The target was a bacterial DUF985 domain-containing protein.

Target sequence: MLPMENISKIIEALGLIRHPEEGGFFRETYRSGESLPKSSLPGRYPSARSLGTAIYYLLDAHSCSALHRLRTDEIFHFYAGDPVVMLLLHPGGASERVRLGSRFLEGEHPQFVVPRGVWFGACLDEGGAWALMGTTMAPGFEYEDYENADIDSLAQAYPAEEELIRRLSLRSESREQ

Starting minibinder sequence: GLEERAAEYKRQLQSIHDQLEAIRASPDPKSPAARAEHARLLKLFAELQQQHQPVLQEIARRQ

The two are predicted to dock like this:
Amino acid sequence: MLPMENISKIIEALGLIRHPEEGGFFRETYRSGESLPKSSLPGRYPSARSLGTAIYYLLDAHSCSALHRLRTDEIFHFYAGDPVVMLLLHPGGASERVRLGSRFLEGEHPQFVVPRGVWFGACLDEGGAWALMGTTMAPGFEYEDYENADIDSLAQAYPAEEELIRRLSLRSESREQ
Amino acid sequence: GLEERAAEYKRQLQSIHDQLEAIRASPDPKSPAARAEHARLLKLFAELQQQHQPVLQEIARRQ
């Protein structure tokens, strides 16, 4: 994508649609035609899974990746745009913030693994206009693996992050602008 | 043709997205009825997306 790109042009060129649960825009670009039956997967999986999936994922200034957790590790790949702040809320009460972006010599992560079972969300860093990322999952994504956060419960459990937790909800990004 | 089919899938997926937003904005989004409708819409979204992807792949292949 050329510098100075229009967000609407990116959405059209990549065929992106609004994400039904998380916020932002996405499109699944790969789903393996090979799958494993439940009996060949770790016991936490309730049904068969594709060997892997990949998506494009776009955030703009009016959207976020709302807090959720997944049954499977998710690998983020930063492609272009402005840096993204990701919040991770670990079991046992620890939290961390990481920046996704291309400036890896300045502490930004162009690739980052969110471990299964960790609550996470993301938004553009202050002043950002857009970010284009991809994510890959193995085994592949199913909505059965997606758990929406209870924002009030997480804010209570992670009080030092309350402001960001509340910002990373679908209520704060209900409209595209 | 293929482009018309892709556009129709996109309209359906956008409509489902809007219905999910309406549930989240409703007076009681965690009621058993709202949660059941949410789950139904997500299942439909996933099914349509899987039908949509091969059409998009074929359009891209022709280019």

All structures were predicted, and calculation rather than experiment decided whether a mutation strengthened binding, weakened it or left it alone.

Round 1 changed the binder's Arg24 to Glu and Leu56 to Gln, and the variant ranked far worse than the starting design. Arg24, in the first helix, had donated a hydrogen bond to the backbone of target Pro20 and rested against target Leu170. Leu56, in the second helix, had only grazed target Arg27. The variant could not be placed reliably on the target. Glutamate cannot donate that hydrogen bond, which made position 24 the likelier cause.

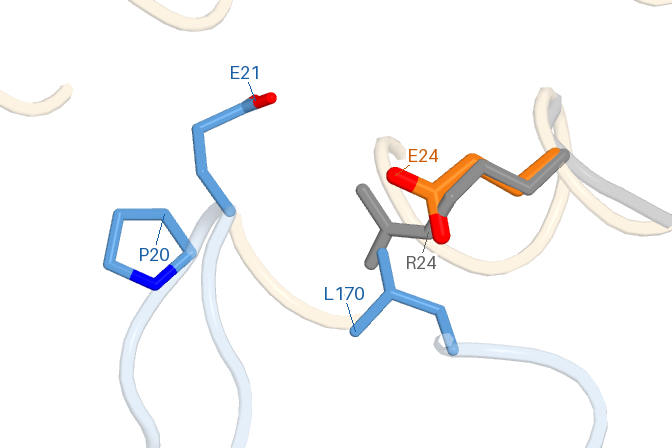
Arg24 to Glu, laid onto the earlier pose near target Pro20, Glu21 and Leu170, with the old side chain gray, the new one orange and target residues blue. Each close-up shows one of several predicted models, with close polar atoms joined by dashes; a bond that most other predictions lack is treated as absent in the text.

Round 2 tried Arg24 to Leu alone. It scored far below the parent sequence, the best design so far, and again had no dependable pose. Leucine offers a nonpolar surface but has neither arginine's reach nor its hydrogen bond donors, so hydrophobic contact was apparently not enough here.

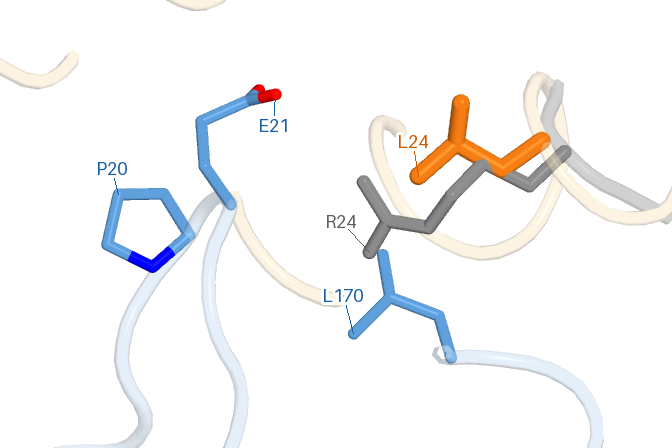
Arg24 to Leu, laid onto the earlier pose beside target Pro20, Glu21 and Leu170.

In round 3, Gln50 to Ala ranked level with the parent sequence and was not kept. This second-helix glutamine had just brushed target Arg31, and alanine made no lasting contact. Binder His38 also stopped packing against target Glu21, at no evident cost. Position 50 seemed to contribute little.

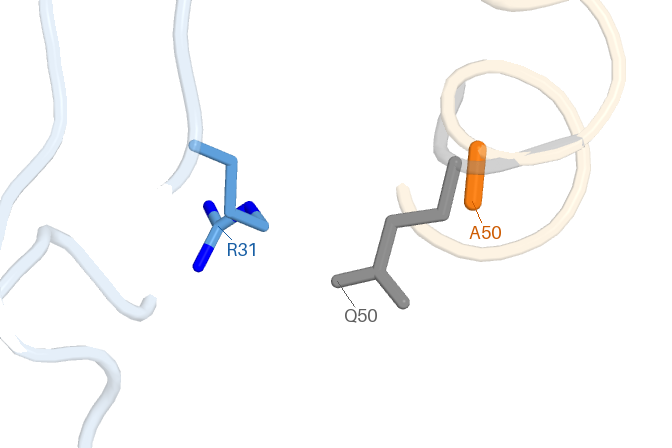
Gln50 to Ala, with target Arg31.

Round 4 combined Glu21 to Ser with Arg24 to Gln in the binder's first helix, and the calculation disfavored the pair. No reliable pose emerged. The binder's Glu21 had lacked a steady partner, so suspicion fell on position 24. Glutamine can donate hydrogen bonds, but it is shorter than arginine and uncharged, and may have been unable to take over the link to target Pro20.

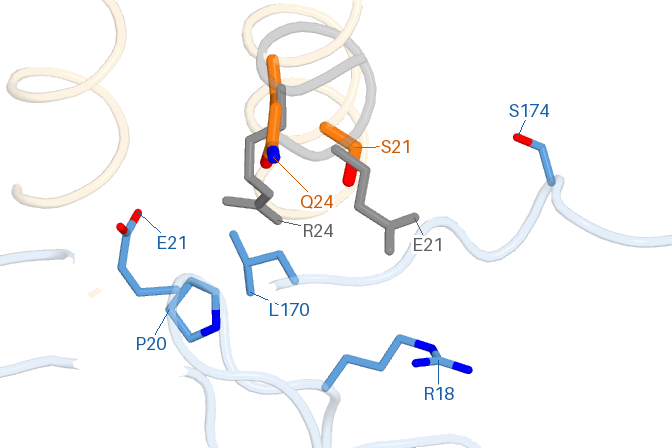
Arg24 to Gln and Glu21 to Ser, with target Arg18, Pro20, Glu21, Leu170 and Ser174.

Round 5 changed Leu42 to Ala and Gln49 to Asn, which ranked far worse. From the second helix, Leu42 had nestled against target Pro20, Glu21 and Tyr143, while Gln49 lay on target Phe26. Both mutations shortened a side chain, probably leaving gaps, and the binder's placement became uncertain. Their separate effects could not be told apart.

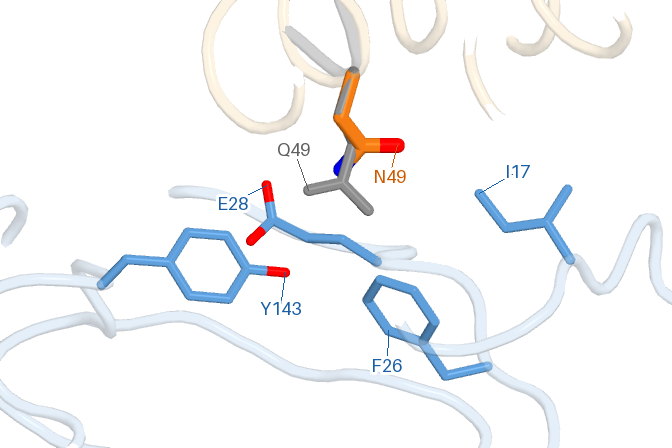
Gln49 to Asn, laid onto the earlier pose near target Ile17, Phe26, Glu28 and Tyr143.

Leu42 to Asn, the only mutation in round 6, scored far below the parent sequence and gave no trustworthy pose. Asparagine is close to leucine in size but polar. Its amide would have to shed water to sit against the target's proline and tyrosine rings, which suggested that the site needed nonpolar character as well as bulk.

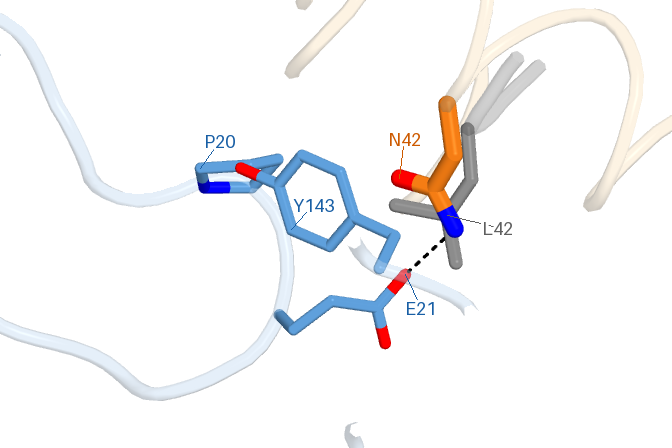
Leu42 to Asn, with target Pro20, Glu21 and Tyr143.

Round 7 paired the binder's Glu21 to Ser with Leu42 to Gln, and it ranked worse. This variant kept a defined pose. Ser21 had no steady contact, and binder Arg24 gained packing against target Glu21. Of leucine's former partners, however, Gln42 reached only target Tyr143, and only faintly. The lost nonpolar packing was the probable reason for the drop.

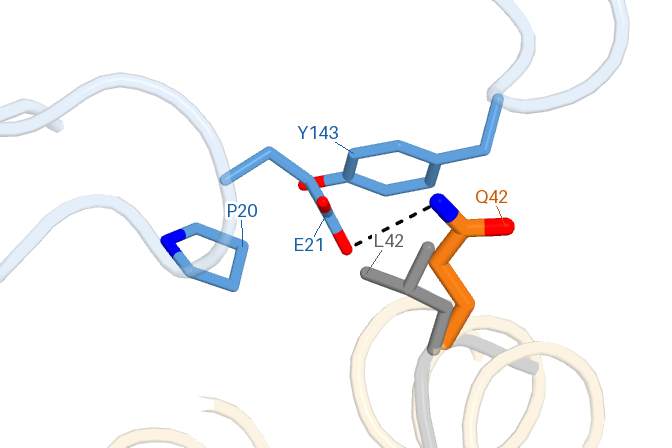
Leu42 to Gln beside target Pro20, Glu21 and Tyr143.

Round 8 changed the binder's Glu21 to Asp and Leu56 to Met. The variant scored above the parent sequence and replaced it. Asp21 stayed clear of the target, but Met56 settled against target Gly15, where leucine had merely grazed target Arg27. A long, flexible side chain can reach the backbone that a glycine leaves exposed. Elsewhere, binder His17 gained a hydrogen bond to the backbone of target Arg18, and binder Lys10 lost its packing on target Ile17. Methionine was a plausible source of the gain, although neither mutation was tested alone.

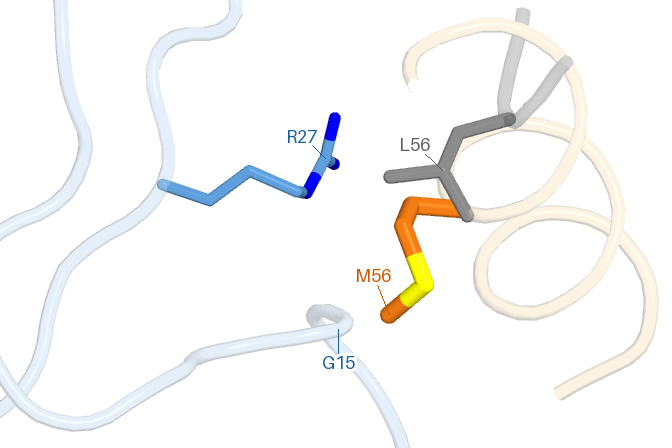
Leu56 to Met, with target Gly15 and Arg27.

Round 9 introduced Leu13 to Met and Gln53 to Arg. This design ranked far better and became the parent sequence. Met13, in the first helix, lay on target Ile17 as leucine had. Gln53, in the second, had hydrogen bonded to the backbone of target Glu28, whereas Arg53 stretched along the target strand from Glu28 through Thr29 and Tyr30 to Arg31. It formed a salt bridge with Glu28, which presumably helped offset the nearby positive charge of Arg31.

The changes spread further. Binder Lys10 returned to target Ile17 and hydrogen bonded to the backbone of target Leu16, and binder Gln49 gained a hydrogen bond to target Tyr143. Binder His17 gave up its backbone bond to target Arg18 and a contact with target Pro20. The new contacts pointed toward Arg53, but the improvement belonged to the pair.

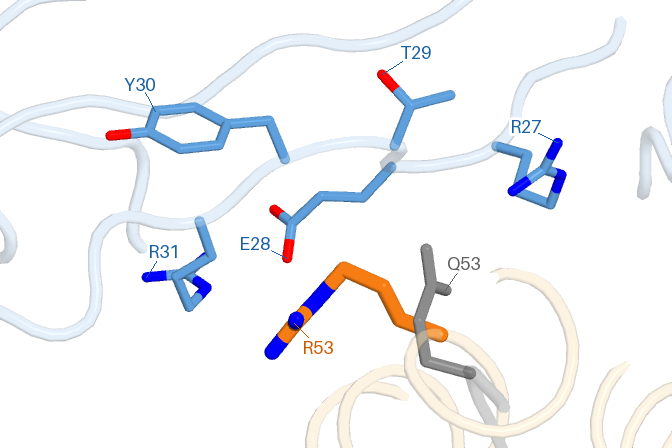
Gln53 to Arg, with target Arg27, Glu28, Thr29, Tyr30 and Arg31.

In round 10, Phe45 to Leu and Arg53 to Leu were strongly disfavored by the calculation. Phe45, in the second helix, had spanned target Ile17, Pro20 and Phe26, and the smaller leucine no longer reached Phe26. Leu53 lost the salt bridge and lay against target Arg27 instead. The binder shifted, and its Lys10 and Leu20 lost their contacts. New backbone hydrogen bonds from binder His17 and Gln49 evidently did not compensate.

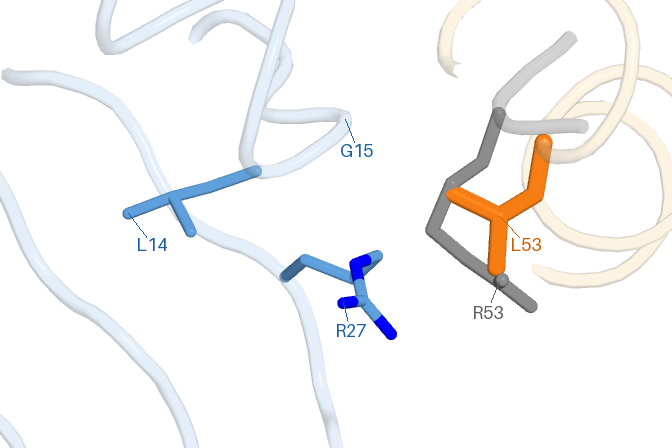
Arg53 to Leu, with the old binder laid onto the new pose, near target Leu14, Gly15 and Arg27.

Round 11 tested Gln49 to Met with Met56 to Arg, and the result fell far below the parent sequence. Met49 touched target Phe26 and Glu28 but lost both the packing and the hydrogen bond with target Tyr143. Met56 had been resting on target Arg27 in the parent sequence. Arg56 kept that contact and hydrogen bonded to the backbone of target Gly15, but it put two positive charges close together. Binder Lys10 and Met13 also came off target Ile17, while binder Asp21 gained a salt bridge to target Arg18. Either mutation could have been costly.

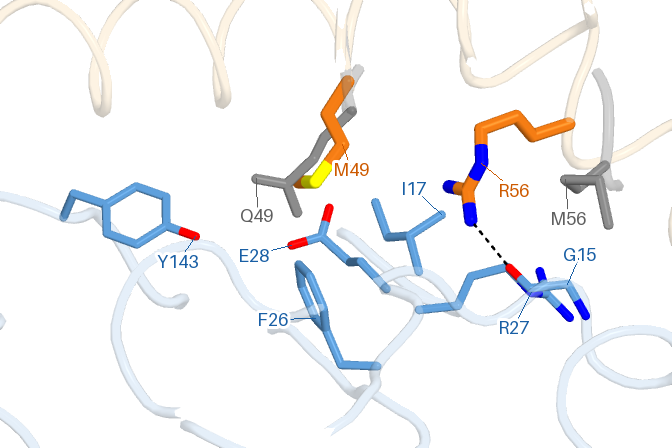
Gln49 to Met and Met56 to Arg, with target Gly15, Ile17, Phe26, Arg27, Glu28 and Tyr143.

Round 12 made Ala25 to Asp and Phe45 to Leu, a combination that ranked far worse and had no reliable pose. Ala25, in the first helix, had made no steady contact, so the loss of the aromatic ring was the more obvious explanation, as in round 10. Aspartate is a poor helix former, though, and may have contributed.

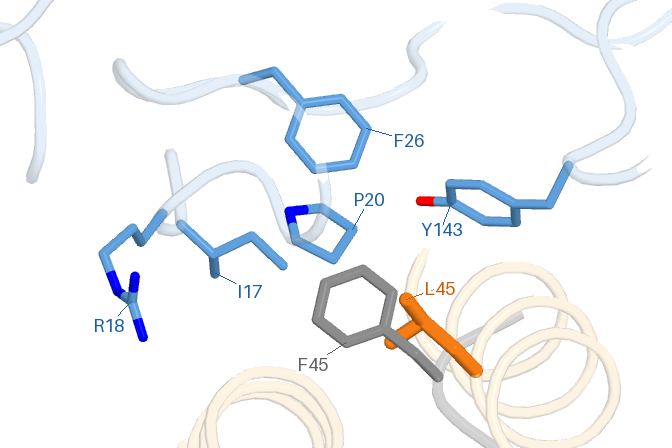
Phe45 to Leu, with target Ile17, Arg18, Pro20, Phe26 and Tyr143.

Round 13 changed Arg24 to Ile and Arg53 to Lys. The calculation strongly disfavored the variant and could not settle on its placement. In this parent sequence, Arg24 formed a salt bridge with target Glu21 in addition to its Pro20 hydrogen bond, and isoleucine could supply neither. Lys53 kept a positive charge but lacked arginine's broad guanidinium group. Since position 24 had already proved sensitive, the round said little about lysine itself.

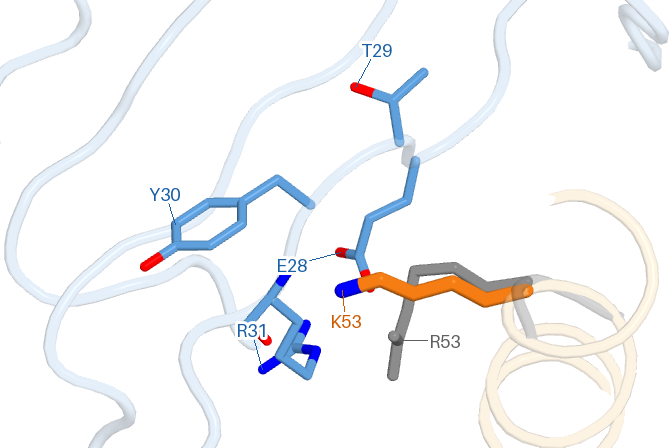
Arg53 to Lys, laid onto the earlier pose along target Glu28, Thr29, Tyr30 and Arg31.

Round 14 took Gln49 to Met by itself, and it scored far below the parent sequence. Methionine again lay on target Phe26 and Glu28 and left Tyr143. The pose shifted, bringing binder His17 new contacts with target Arg18 and Pro20, but pulling binder Lys10 off target Leu16 and Ile17 and binder His52 off target Arg27. The glutamine amide, by bonding to the tyrosine, probably helped hold the binder in register.

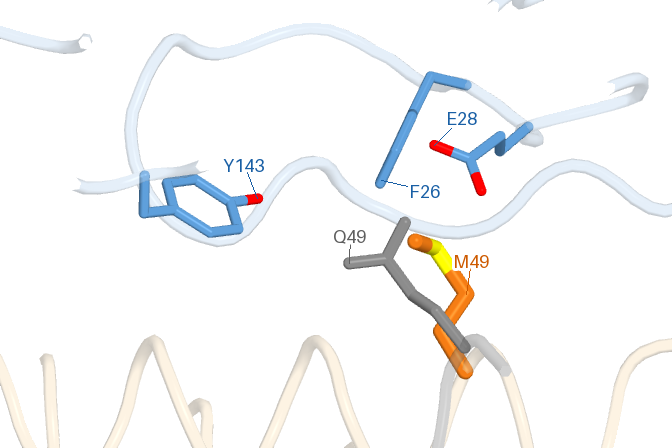
Gln49 to Met, with target Phe26, Glu28 and Tyr143.

In round 15, Lys10 to Arg was favored by the calculation and was carried into the parent sequence. Lysine, in the first helix, had packed on target Ile17 and hydrogen bonded to the backbone of target Leu16. Arginine dropped that bond but covered both Gly15 and Ile17 of the target. With the charge unchanged, its broader end may simply have fitted this loop better, although the contacts did not fully explain the gain.

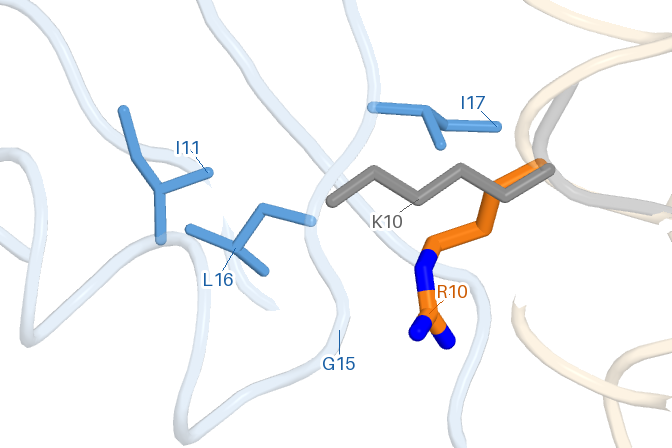
Lys10 to Arg, with target Ile11, Gly15, Leu16 and Ile17.

Leu42 to Glu, in round 16, ranked far worse and left the pose unresolved. A carboxylate here would face the rings of target Pro20 and Tyr143 and the like charge of target Glu21. Together with the alanine, asparagine and glutamine variants, this suggested a need for a sizable hydrophobic side chain.

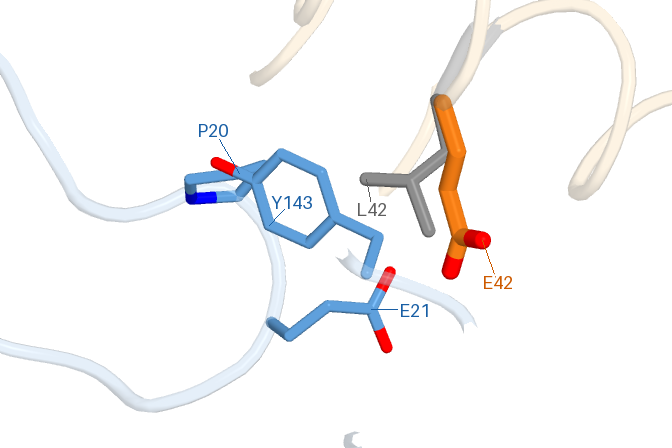
Leu42 to Glu, laid onto the earlier pose beside target Pro20, Glu21 and Tyr143.

Round 17 changed the binder's Leu20 to Pro and His52 to Asp, and the pair scored far below the parent sequence. Leu20 had leaned on target Pro20, and His52 on target Arg27. Aspartate might have paired with that arginine, but no dependable pose formed. Proline lacks the backbone NH that a helix needs, so distortion of the first helix was a likely cause.

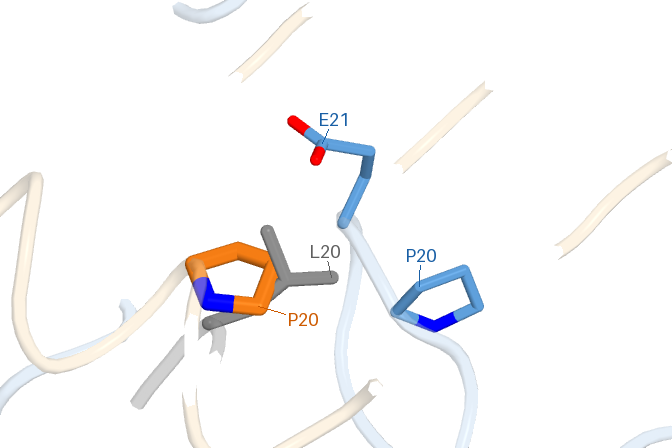
The binder's Leu20 to Pro, with target Pro20 and Glu21.

Round 18 revisited Gln49 to Met, now in the parent sequence carrying Arg10, and it was strongly disfavored. Met49 once more traded target Tyr143 for Glu28. Binder His17 and Met56 each gained a contact, but binder Arg10, His52 and Arg53 lost their packing on target Gly15, Arg27 and Thr29, respectively. The preference for glutamine thus held in both backgrounds.

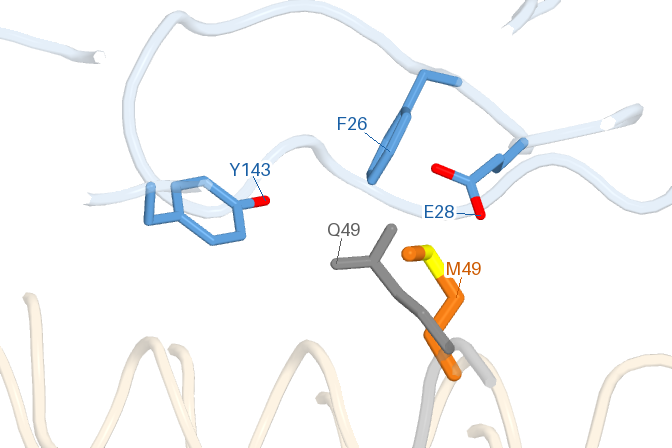
Gln49 to Met near target Phe26, Glu28 and Tyr143.

Round 19 combined His17 to Tyr with Gln49 to Met, and the variant ranked worse than the parent sequence. Histidine had packed only on target Arg18, while the larger tyrosine also covered target His19 and Pro20. Met49 still lacked the bond to target Tyr143. The drop was smaller than with Met49 alone, so Tyr17 may have recovered some ground, but it was never tried alongside Gln49.

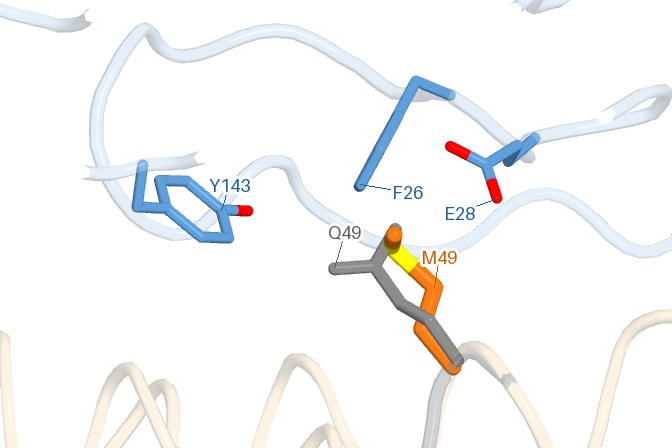
Gln49 to Met, shown against target Phe26, Glu28 and Tyr143.

The best design overall came from round 15. It carried Lys10 to Arg, Leu13 to Met, Glu21 to Asp, Gln53 to Arg and Leu56 to Met, ranked far better than the starting design, and had a confidently predicted interface.

Final sequence: GLEERAAEYRRQMQSIHDQLDAIRASPDPKSPAARAEHARLLKLFAELQQQHRPVMQEIARRQ

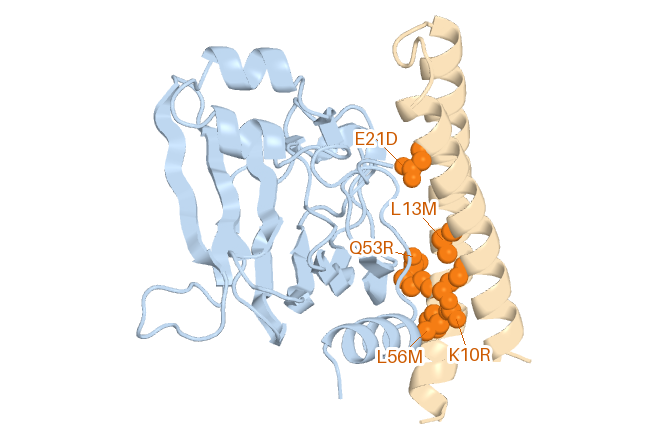
The whole final complex, with the target pale blue, the binder pale orange and the side chains that differ from the start as orange spheres.

The predictions favored a binder with a hydrophobic center. Its Leu42 and Phe45, flanked by Met13, Leu20 and Ala46, covered the target surface formed by Ile17, Pro20, Phe26 and Tyr143. Around that center, they favored specific polar side chains: Arg24 to reach the backbone of target Pro20, Gln49 to hydrogen bond with target Tyr143, and Arg53 to lie along the target strand and pair with Glu28. Binder His38 and Gln57 added hydrogen bonds to target Glu21 and the backbone of target Thr29. At the edge, long side chains were preferred, with Arg10 over target Gly15 and Ile17 and Met56 against target Arg27. The support for Met13, Phe45, Arg53 and Met56 came only from paired mutations, and binder position 50 appeared tolerant.

The calculation argued against replacing Arg24, putting a polar or charged residue at position 42, or exchanging the amide of Gln49 for methionine. Less directly, it also argued against shrinking Leu42 or Phe45, removing the charge at position 53, placing an arginine at position 56 beside target Arg27, and putting proline in the first helix.